# Residue replacements in a minibinder against a rosid glycoside hydrolase family 3 C-terminal domain-containing protein

The target was a glycoside hydrolase family 3 C-terminal domain-containing protein from rosids.

Target sequence: MHRDLAREAVRRSLVLLKNGKDPMEPFLPLERKAKRILIAGTHADDLGNQCGGWTATKYGSSGRITIGTTILEAIKKAVGDDTEIIYEKYPSTETLARQDITFAIVAVGEAPYAEGKGDNSKLVIPLNGADIISSVADKIPSLVILISGRPLVLEPWLLEKIDALVAAWLPGTEGDGIADVIFGDHDFEGQLPVTWFKRVEQLPVNAGDNSYDPLYPLGFGLACNKERG

Starting binder sequence: SNPKELLVLLFLVRMMFLSAAKSDKEREEYNNIYDKWYPKNEAAYNEYLAQDPGEDDYELQEEAEDKMFALVLEMVKEMDKVKKKHQ

In silico complex, binder last:
């Protein structure tokens, strides 16, 4: 009952920031019938990380939170048993050297707050997230799913390596909502509710400022082109 | 099932409305509504915890979830009015 609303809210709040290294050749939606895919990152199979702590310090803890669907679990259901899934939080050089992986999905972002702590004044992707993205994207066509309650630093050198980028915010227990959209059952509808800054030194940044120079402006959001697909 | 999921749902609903908003005024109104309803939902959760529920207290869980979900739906109604006003 409430899970249906939660899943819908995740689907409709996802923001597509990049789709394809060439705008004329979209990367999303992902192919369901790939023989082998890599799933990586600190947020791929961790409900605690999916819930976050940036905007609500009263949840994101472990223990009594009931059944949720991780991003990994949702992808497994979406692609079915005929697709081999390799899951490695921190992919090994042996895995990254393989030539038989069709694409990767890298889920990274912010950790839940620890008590008395949790502000990231540099706003970089923590938990070595940028390193995980870079190592995977150098070798395998990659979708990055960013799990955070706010914009994080996205350096141009890192963005150039990524085939697609999704801001998923804090999907909570509803990883299925992400799978619904990245595999094309539903299109992306979300628009940025905040400006995505280029550099932390720009903050605060407001639409309408004379020197408004965002990475992605307030209201930004791509959609997949269903007419070509 | 865990009634704490309804606090997460409140955040998710907020993000859904914010992600569809067309103006700063609309976004501000959604955030004001969220700030009104979050404490009410949290209070309902704390009332549930005060009953010292066990893992097998499914009736208590269901009652708390129903109460908290009704609060989420009230927030949705208020946010829907804002959405229609800005269409």
């Amino acid at each position: 009952m409430h899970r249906d609303l939660a899943r819908e809210a995740v689907r409709r709040s996802l923001v597509l920031l990049k789709n394809g290294k060439d705008p004329m050749e979209p990367f999303l939606p992902l192919e369901r019938k790939a023989k082998r895919i890599l799933i990586a990152g600190t947020h791929a199979d961790d409900l605690g990380n999916q819930c976050g702590g940036w905007t609500a310090t009263k949840y994101g803890s472990s223990g009594r939170i009931t059944i949720g669907t991780t991003i990994l679990e949702a992808i497994k259901k979406a692609v079915g048993d005929d697709t081999e899934i390799i899951y490695e939080k921190y992919p090994s050089t042996e895995t990254l050297a393989r030539q038989d992986i069709t694409f990767a999905i890298v889920a990274v972002g912010e950790a839940p707050y620890a008590e008395g702590k949790g502000d990231n004044s540099k706003l970089v992707i923590p938990l070595n997230g940028a390193d995980i993205i870079s190592s995977v994207a150098d070798k395998i066509p990659s979708l990055v799913i960013l799990i955070s309650g706010r914009p994080l630093v996205l350096e141009p050198w890192l963005l150039e390596k990524i085939d697609a980028l999704v801001a998923a915010w804090l999907p909570g227990t509803e990883g299925d909502g992400i799978a619904d959209v990245i595999f094309g059952d539903h299109d992306f509808e979300g628009q940025l509710p905040v400006t995505w800054f280029k550099r932390v030194e720009q903050l605060p940044v407001n639409a309408g400022d004379n020197s408004y120079d965002p990475l992605y402006p307030l209201g930004f959001g791509l959609a997949c082109n269903k007419e070509r697909g | 099932s865990n009634p704490k999921e309804l606090l997460v749902l409140l955040f998710l609903v907020r993000m859904m409305f914010l992600s569809a908003a067309k103006s700063d005024k609309e976004r501000e109104e959604y955030n004001n509504i969220y700030d009104k309803w979050y404490p009410k939902n949290e209070a309902a959760y704390n009332e549930y915890l005060a009953q010292d529920p066990g893992e097998d207290d499914y009736e208590l869980q269901e009652e708390a979830e129903d109460k908290m979900f009704a609060l989420v739906l009230e927030m949705v109604k208020e946010m829907d009015k804002v959405k229609k006003k800005h269409q």

All structures and binding outcomes reported here were computed by a model, not measured.

## N2->L/M16->H/E55->K/E65->N

The binder was changed by N2->L/M16->H/E55->K/E65->N, and what followed for predicted binding was a large impairment. In the starting design, M16 on helix 1 was the only one of the four with substantial contact, lying against target E8, A9 and R12. N2, in the loop before that helix, only grazed target T66, while E55 (loop) and E65 (helix 3) had no lasting contact with the target. The model did not settle on a trustworthy arrangement for the mutant, so its new contacts could not be read. Exchanging a long, nonpolar methionine for a more polar histidine may have contributed, but the four replacements were not separated. The starting design remained the working design.

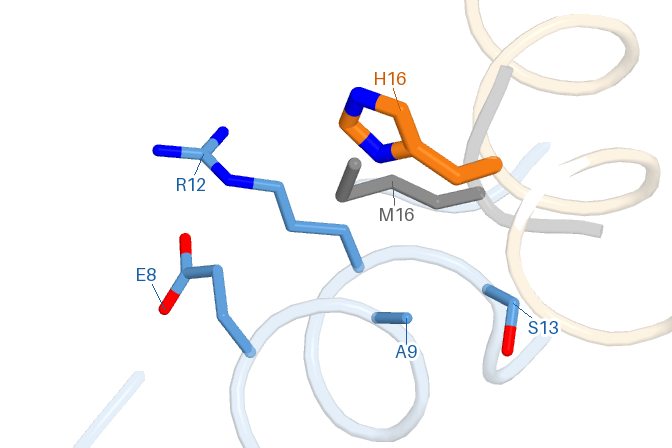
Close-up of M16->H, with the old side chain in gray, the new one in orange and target residues E8, A9, R12 and S13 in blue. Throughout, dashed lines are the polar contacts of just the one model drawn; only those that persist from model to model count as bonds in the text.

## D66->V

D66->V appeared inconsequential for predicted binding. The position is on helix 3, and neither the aspartate nor the valine made a lasting contact with the target. Nearby, binder F69 lost its packing against target M1, with no appreciable predicted cost. The absence of direct contact probably explains why exchanging a charged side chain for a nonpolar one mattered so little. The replacement was not carried forward.

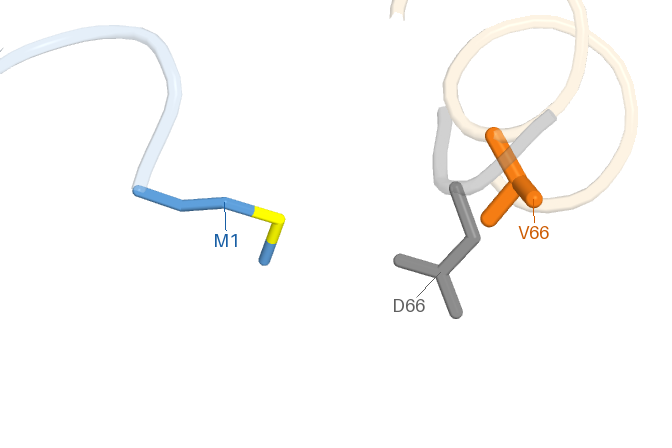
Close-up of D66->V, with the old side chain in gray, the new one in orange and target residue M1 in blue.

## V8->N

On our reading, V8->N was a gain for predicted binding, and a clear one. V8, on helix 1, had made only slight contact with target G172. Its replacement, N8, packed against target W54 instead. Asparagine is polar but similar in size to valine, and the likely benefit was the exchange of a marginal contact for a firmer one with a large aromatic residue. The mutant became the working design, so N8 was present in everything that followed.

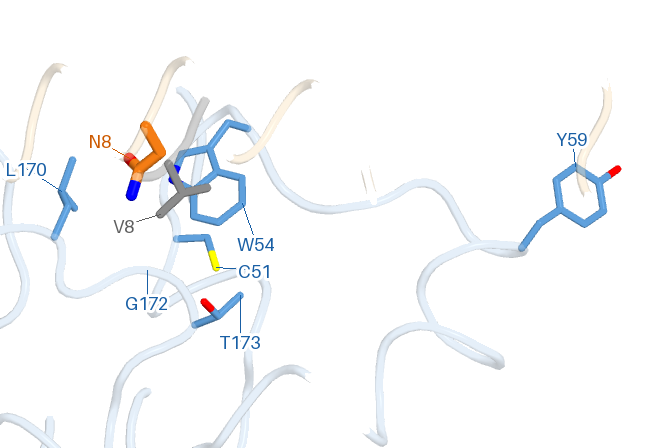
Close-up of V8->N, with the old side chain in gray, the new one in orange and target residues C51, W54, Y59, L170, G172 and T173 in blue.

## R27->K

Variant R27->K behaved as a severely compromised binder in the predictions. R27, on helix 2, had packed against target L218. K27 kept the positive charge but touched L218 and L192 only lightly. Binder S19 gained a side-chain hydrogen bond to the backbone of target Q191, which did not rescue the mutant. Since charge was conserved, the weaker packing on L218 is the more plausible reason for the loss. The working design kept R27.

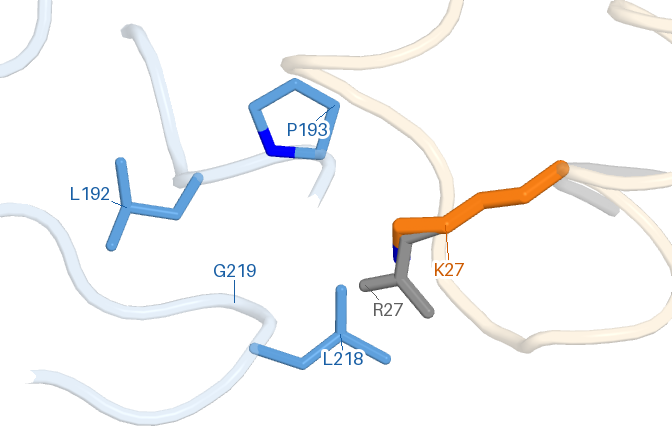
Close-up of R27->K, with the old side chain in gray, the new one in orange and target residues L192, P193, L218 and G219 in blue.

## M15->Y

The binder was changed by M15->Y, and what followed was a large predicted impairment. M15, on helix 1, had packed against target W169. Y15 preserved that contact and added a side-chain hydrogen bond to the backbone of target G149, while binder R27 gained packing against target P193. On contacts alone the mutant looked at least as well connected as its parent, so they do not explain the result. The working design kept M15.

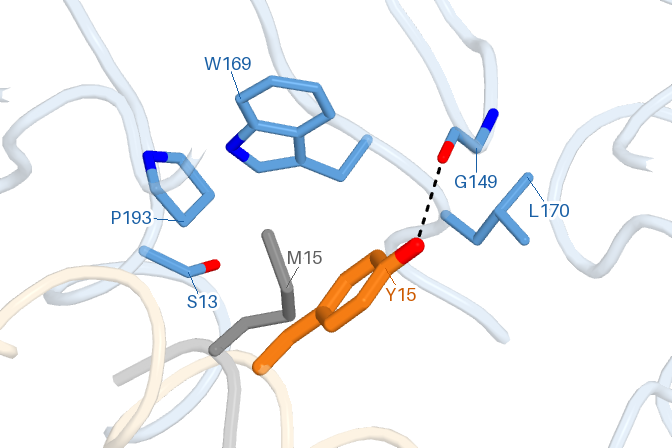
Close-up of M15->Y, with the old side chain in gray, the new one in orange and target residues S13, G149, W169, L170 and P193 in blue.

## E5->D/L12->K/M15->I/F69->L

E5->D/L12->K/M15->I/F69->L appeared strongly detrimental to predicted binding. Three of the positions are on helix 1 and F69 is on helix 3. E5 had lightly touched target H2 and T173, and the shorter D5 reached only T173. K12 occupied the same surroundings as L12, namely target A6, V10 and P171. I15 still packed against target W169 and added S13, and L69 still packed against H2. The most suspicious change was the charged lysine in a nonpolar setting, although no single replacement was isolated. None was carried forward.

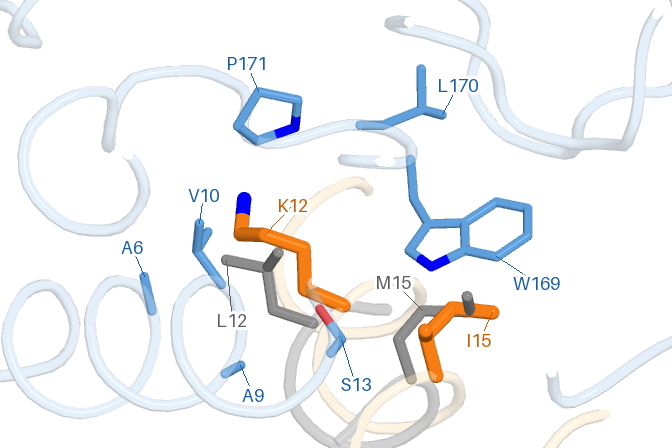
Close-up of L12->K and M15->I, with the old side chains in gray, the new ones in orange and target residues A6, A9, V10, S13, W169, L170 and P171 in blue.

## K4->A

On our reading, K4->A was a clear gain for predicted binding. K4, near the start of helix 1, had only brushed target G53 and W54. The much smaller A4 packed against target T55, and binder Y38 gained a hydrogen bond to W54. Removing a long, charged side chain that made little contact may have allowed a closer fit here. The mutant became the working design, now carrying both A4 and N8.

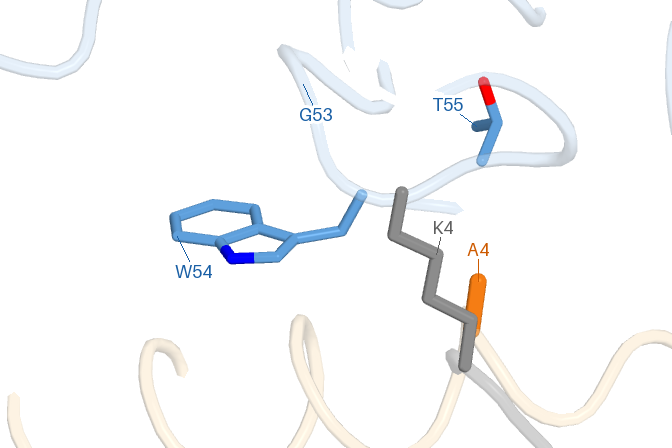
Close-up of K4->A, with the old side chain in gray, the new one in orange and target residues G53, W54 and T55 in blue.

## Y45->F

Variant Y45->F behaved as a binder equivalent to the working design in the predictions. Y45, on helix 2, had made only a faint contact with target A56, and F45 had no lasting contact at all. The two side chains differ by one hydroxyl group, which evidently contributed little to the modelled interface. The working design kept Y45.

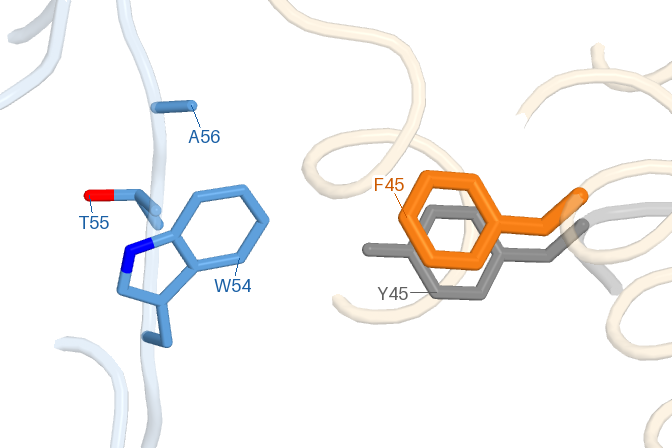
Close-up of Y45->F, with the old side chain in gray, the new one in orange and target residues W54, T55 and A56 in blue.

## A4->P/A20->E/D24->G/F69->Y

The binder was changed by A4->P/A20->E/D24->G/F69->Y, and what followed was a plain predicted impairment. P4 kept the packing against target T55, and Y69 kept that against target M1 and H2. On helix 2, G24 lost the slight contact D24 had made with target L218. At the end of helix 1, A20 had not touched the target, whereas E20 formed a salt bridge with target R12 but also sat close to target E189, which carries the same charge. Binder S1 gained a hydrogen bond and packing with H2. Repulsion from E189 may have offset the salt bridge, but the responsible replacement was not isolated. The working design was unchanged.

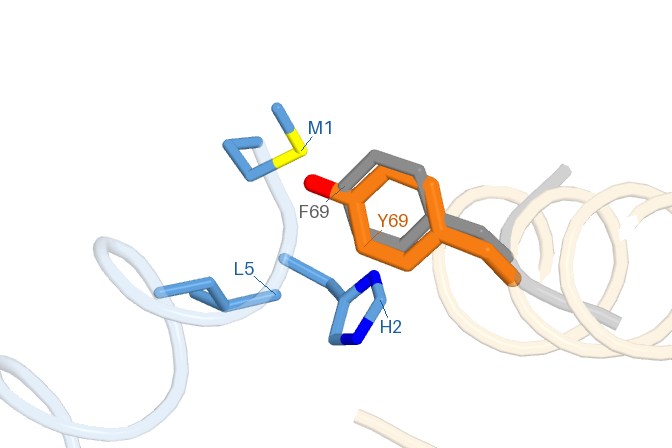
Close-up of F69->Y from this group, with the old side chain in gray, the new one in orange and target residues M1, H2 and L5 in blue.

## F69->Y

F69->Y, tested alone, appeared inconsequential for predicted binding. Y69 on helix 3 packed against target M1 and H2 as F69 had, although binder L9 lost its contact with H2. Both side chains are aromatic and similar in size, which probably accounts for their equivalence. The result also suggests that the preceding group's impairment came mainly from its other members. The working design kept F69.

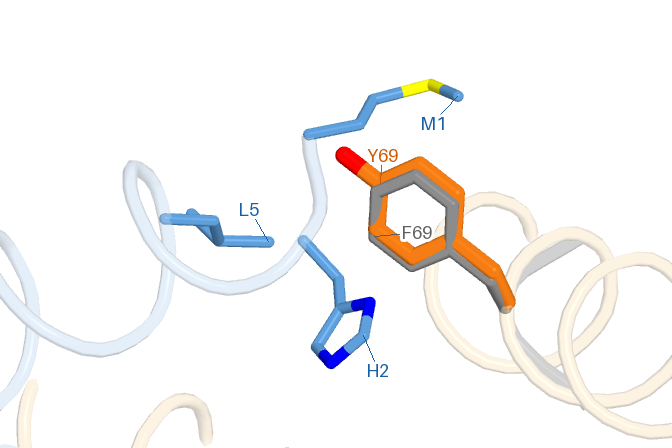
Close-up of F69->Y tested alone, with the old side chain in gray, the new one in orange and target residues M1, H2 and L5 in blue.

## R27->V

On our reading, R27->V was a plain loss for predicted binding. V27 gave up the arginine's packing against target L218 and only grazed target P193, and the hydrogen bond from binder Y38 to target W54 disappeared. Valine is shorter and uncharged, yet the charge-conserving lysine had also failed here. What the two mutants shared was the loss of firm packing on L218, the likelier common cause. The working design kept R27.

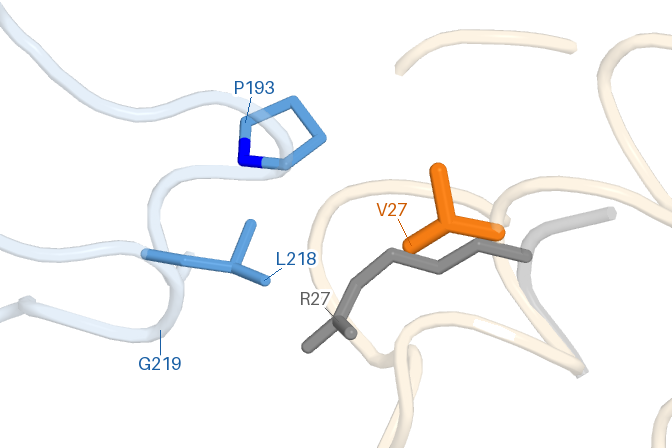
Close-up of R27->V, with the old side chain in gray, the new one in orange and target residues P193, L218 and G219 in blue.

## L6->D

Variant L6->D behaved as a binder equivalent to the working design in the predictions. L6, on helix 1, had packed against target H2, and D6 formed a hydrogen bond to the same residue. Binder N2 and N8 gained side-chain hydrogen bonds to the backbones of target T55 and G52, while L9 lost its packing on H2. The new polar contacts may simply have balanced the nonpolar ones given up. The working design kept L6.

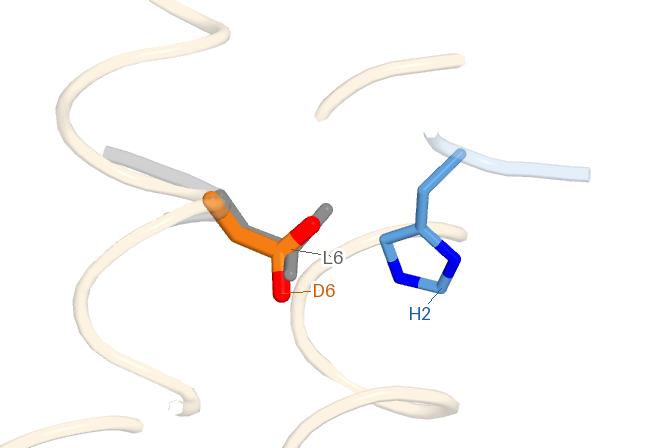
Close-up of L6->D, with the old side chain in gray, the new one in orange and target residue H2 in blue.

## S19->Y

The binder was changed by S19->Y, and what followed was a large predicted impairment. S19, near the end of helix 1, had packed against target G190 and shared a backbone-to-backbone hydrogen bond with target Q191. With Y19 the model gave no reliable placement, so the fate of these contacts is unknown. Tyrosine is far bulkier than serine, and this close-packed site probably had no room for it. The working design kept S19.

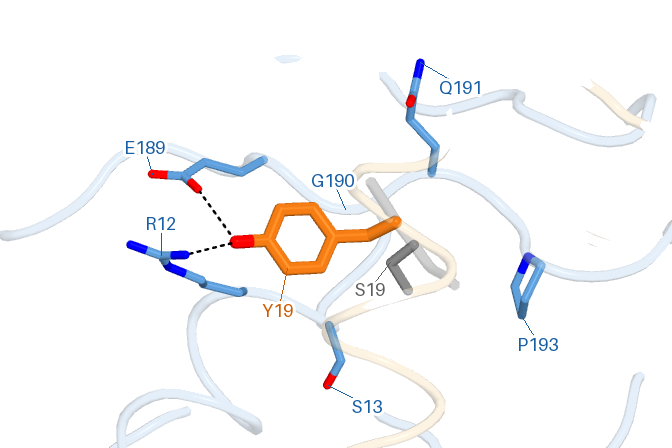
Close-up of S19->Y, with the old side chain in gray, the new one in orange and target residues R12, S13, E189, G190, Q191 and P193 in blue.

## V13->F

V13->F appeared strongly detrimental to predicted binding. V13, on helix 1, had packed against target L5, and F13 did the same. Around it, binder F69 gained contact with L5, L9 lost its own, and the hydrogen bond from Y38 to target W54 was absent. The larger phenylalanine may have displaced L9 from L5. The working design kept V13.

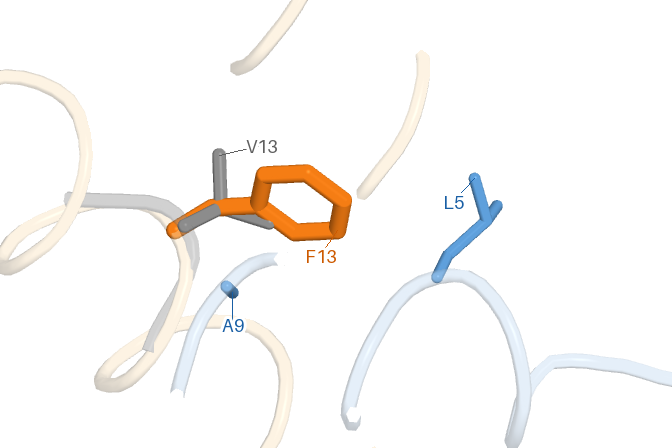
Close-up of V13->F, with the old side chain in gray, the new one in orange and target residues L5 and A9 in blue.

## L12->M/E55->P/F69->Y/D80->E

On our reading, L12->M/E55->P/F69->Y/D80->E was a clear gain for predicted binding. M12, on helix 1, kept the contact of L12 with target V10, gave up A6 and P171, and added A9, W169 and L170. Y69 still packed against target M1 and H2. Neither position 55, in a loop, nor position 80, on helix 3, touched the target lastingly before or after. Binder N8 gained side-chain hydrogen bonds to the backbones of target G52 and L170, and F11 exchanged W169 for G149. The long, nonpolar methionine is a plausible contributor, but the group was not separated. All four replacements entered the working design.

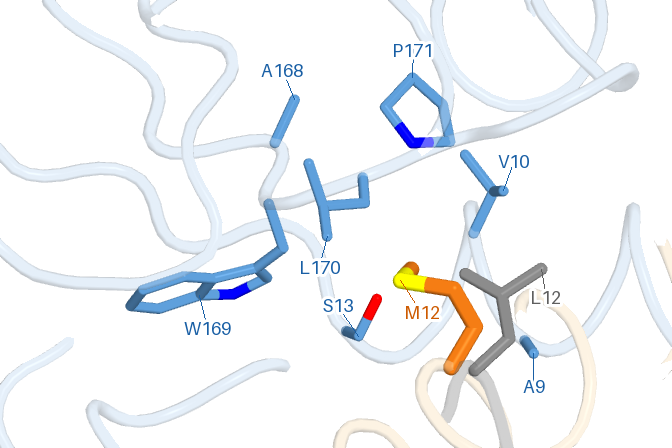
Close-up of L12->M, with the old side chain in gray, the new one in orange and target residues A9, V10, S13, A168, W169, L170 and P171 in blue.

## Final design

This last mutant was the best design overall, with a large predicted improvement over the start. It combined K4->A, V8->N, L12->M, E55->P, F69->Y and D80->E.

Final binder sequence: SNPAELLNLLFMVRMMFLSAAKSDKEREEYNNIYDKWYPKNEAAYNEYLAQDPGPDDYELQEEAEDKMYALVLEMVKEMEKVKKKHQ

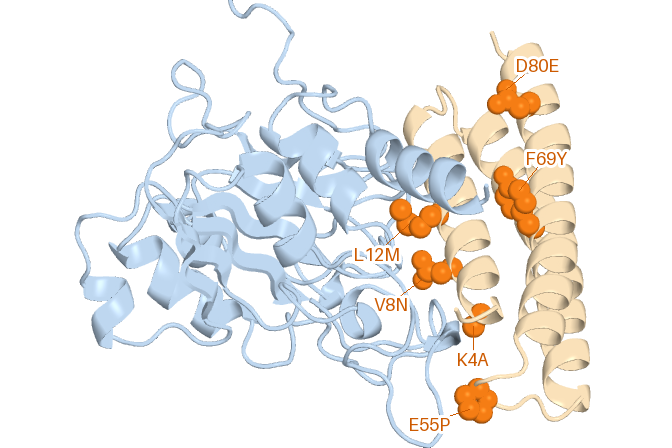
The whole final complex, with the target in pale blue, the binder in pale orange and the side chains that differ from the start as orange spheres.

## What this target wants from a binder

The predictions favor a binder whose helix 1 carries most of the interface, supported by single positions on helices 2 and 3. Near the start of helix 1, a small alanine at position 4, beside target T55, was preferred to lysine. Asparagine at position 8 was preferred to valine and, in the final model, both packed on target W54 and bonded to the backbones of G52 and L170.

Further along, the helix meets a largely nonpolar surface. Position 12 suits a nonpolar side chain: methionine appeared in a favorable group and lysine in an unfavorable one, though neither was tested alone. Methionine is the safest choice at position 15, where tyrosine alone failed and isoleucine belonged to a failing group. It is also the cautious choice at position 16, where histidine was tried only in a failing group. Valine at 13 and serine at 19 should stay small, since the single large aromatic tried at each was strongly disfavored.

On helix 2, position 27 calls for arginine and its packing on target L218, as neither lysine nor valine sufficed. On helix 3, position 69 accepts either phenylalanine or tyrosine against target M1 and H2. Position 6 tolerates leucine or aspartate beside H2. Positions 45 and 66 tolerated the one replacement tried at each, and are unlikely places to seek large gains. Above all, the predictions advise against bulk at tightly packed sites, and suggest caution with charge on the nonpolar face or near target E189. They also show that keeping, or even adding, contacts does not guarantee a better predicted binder.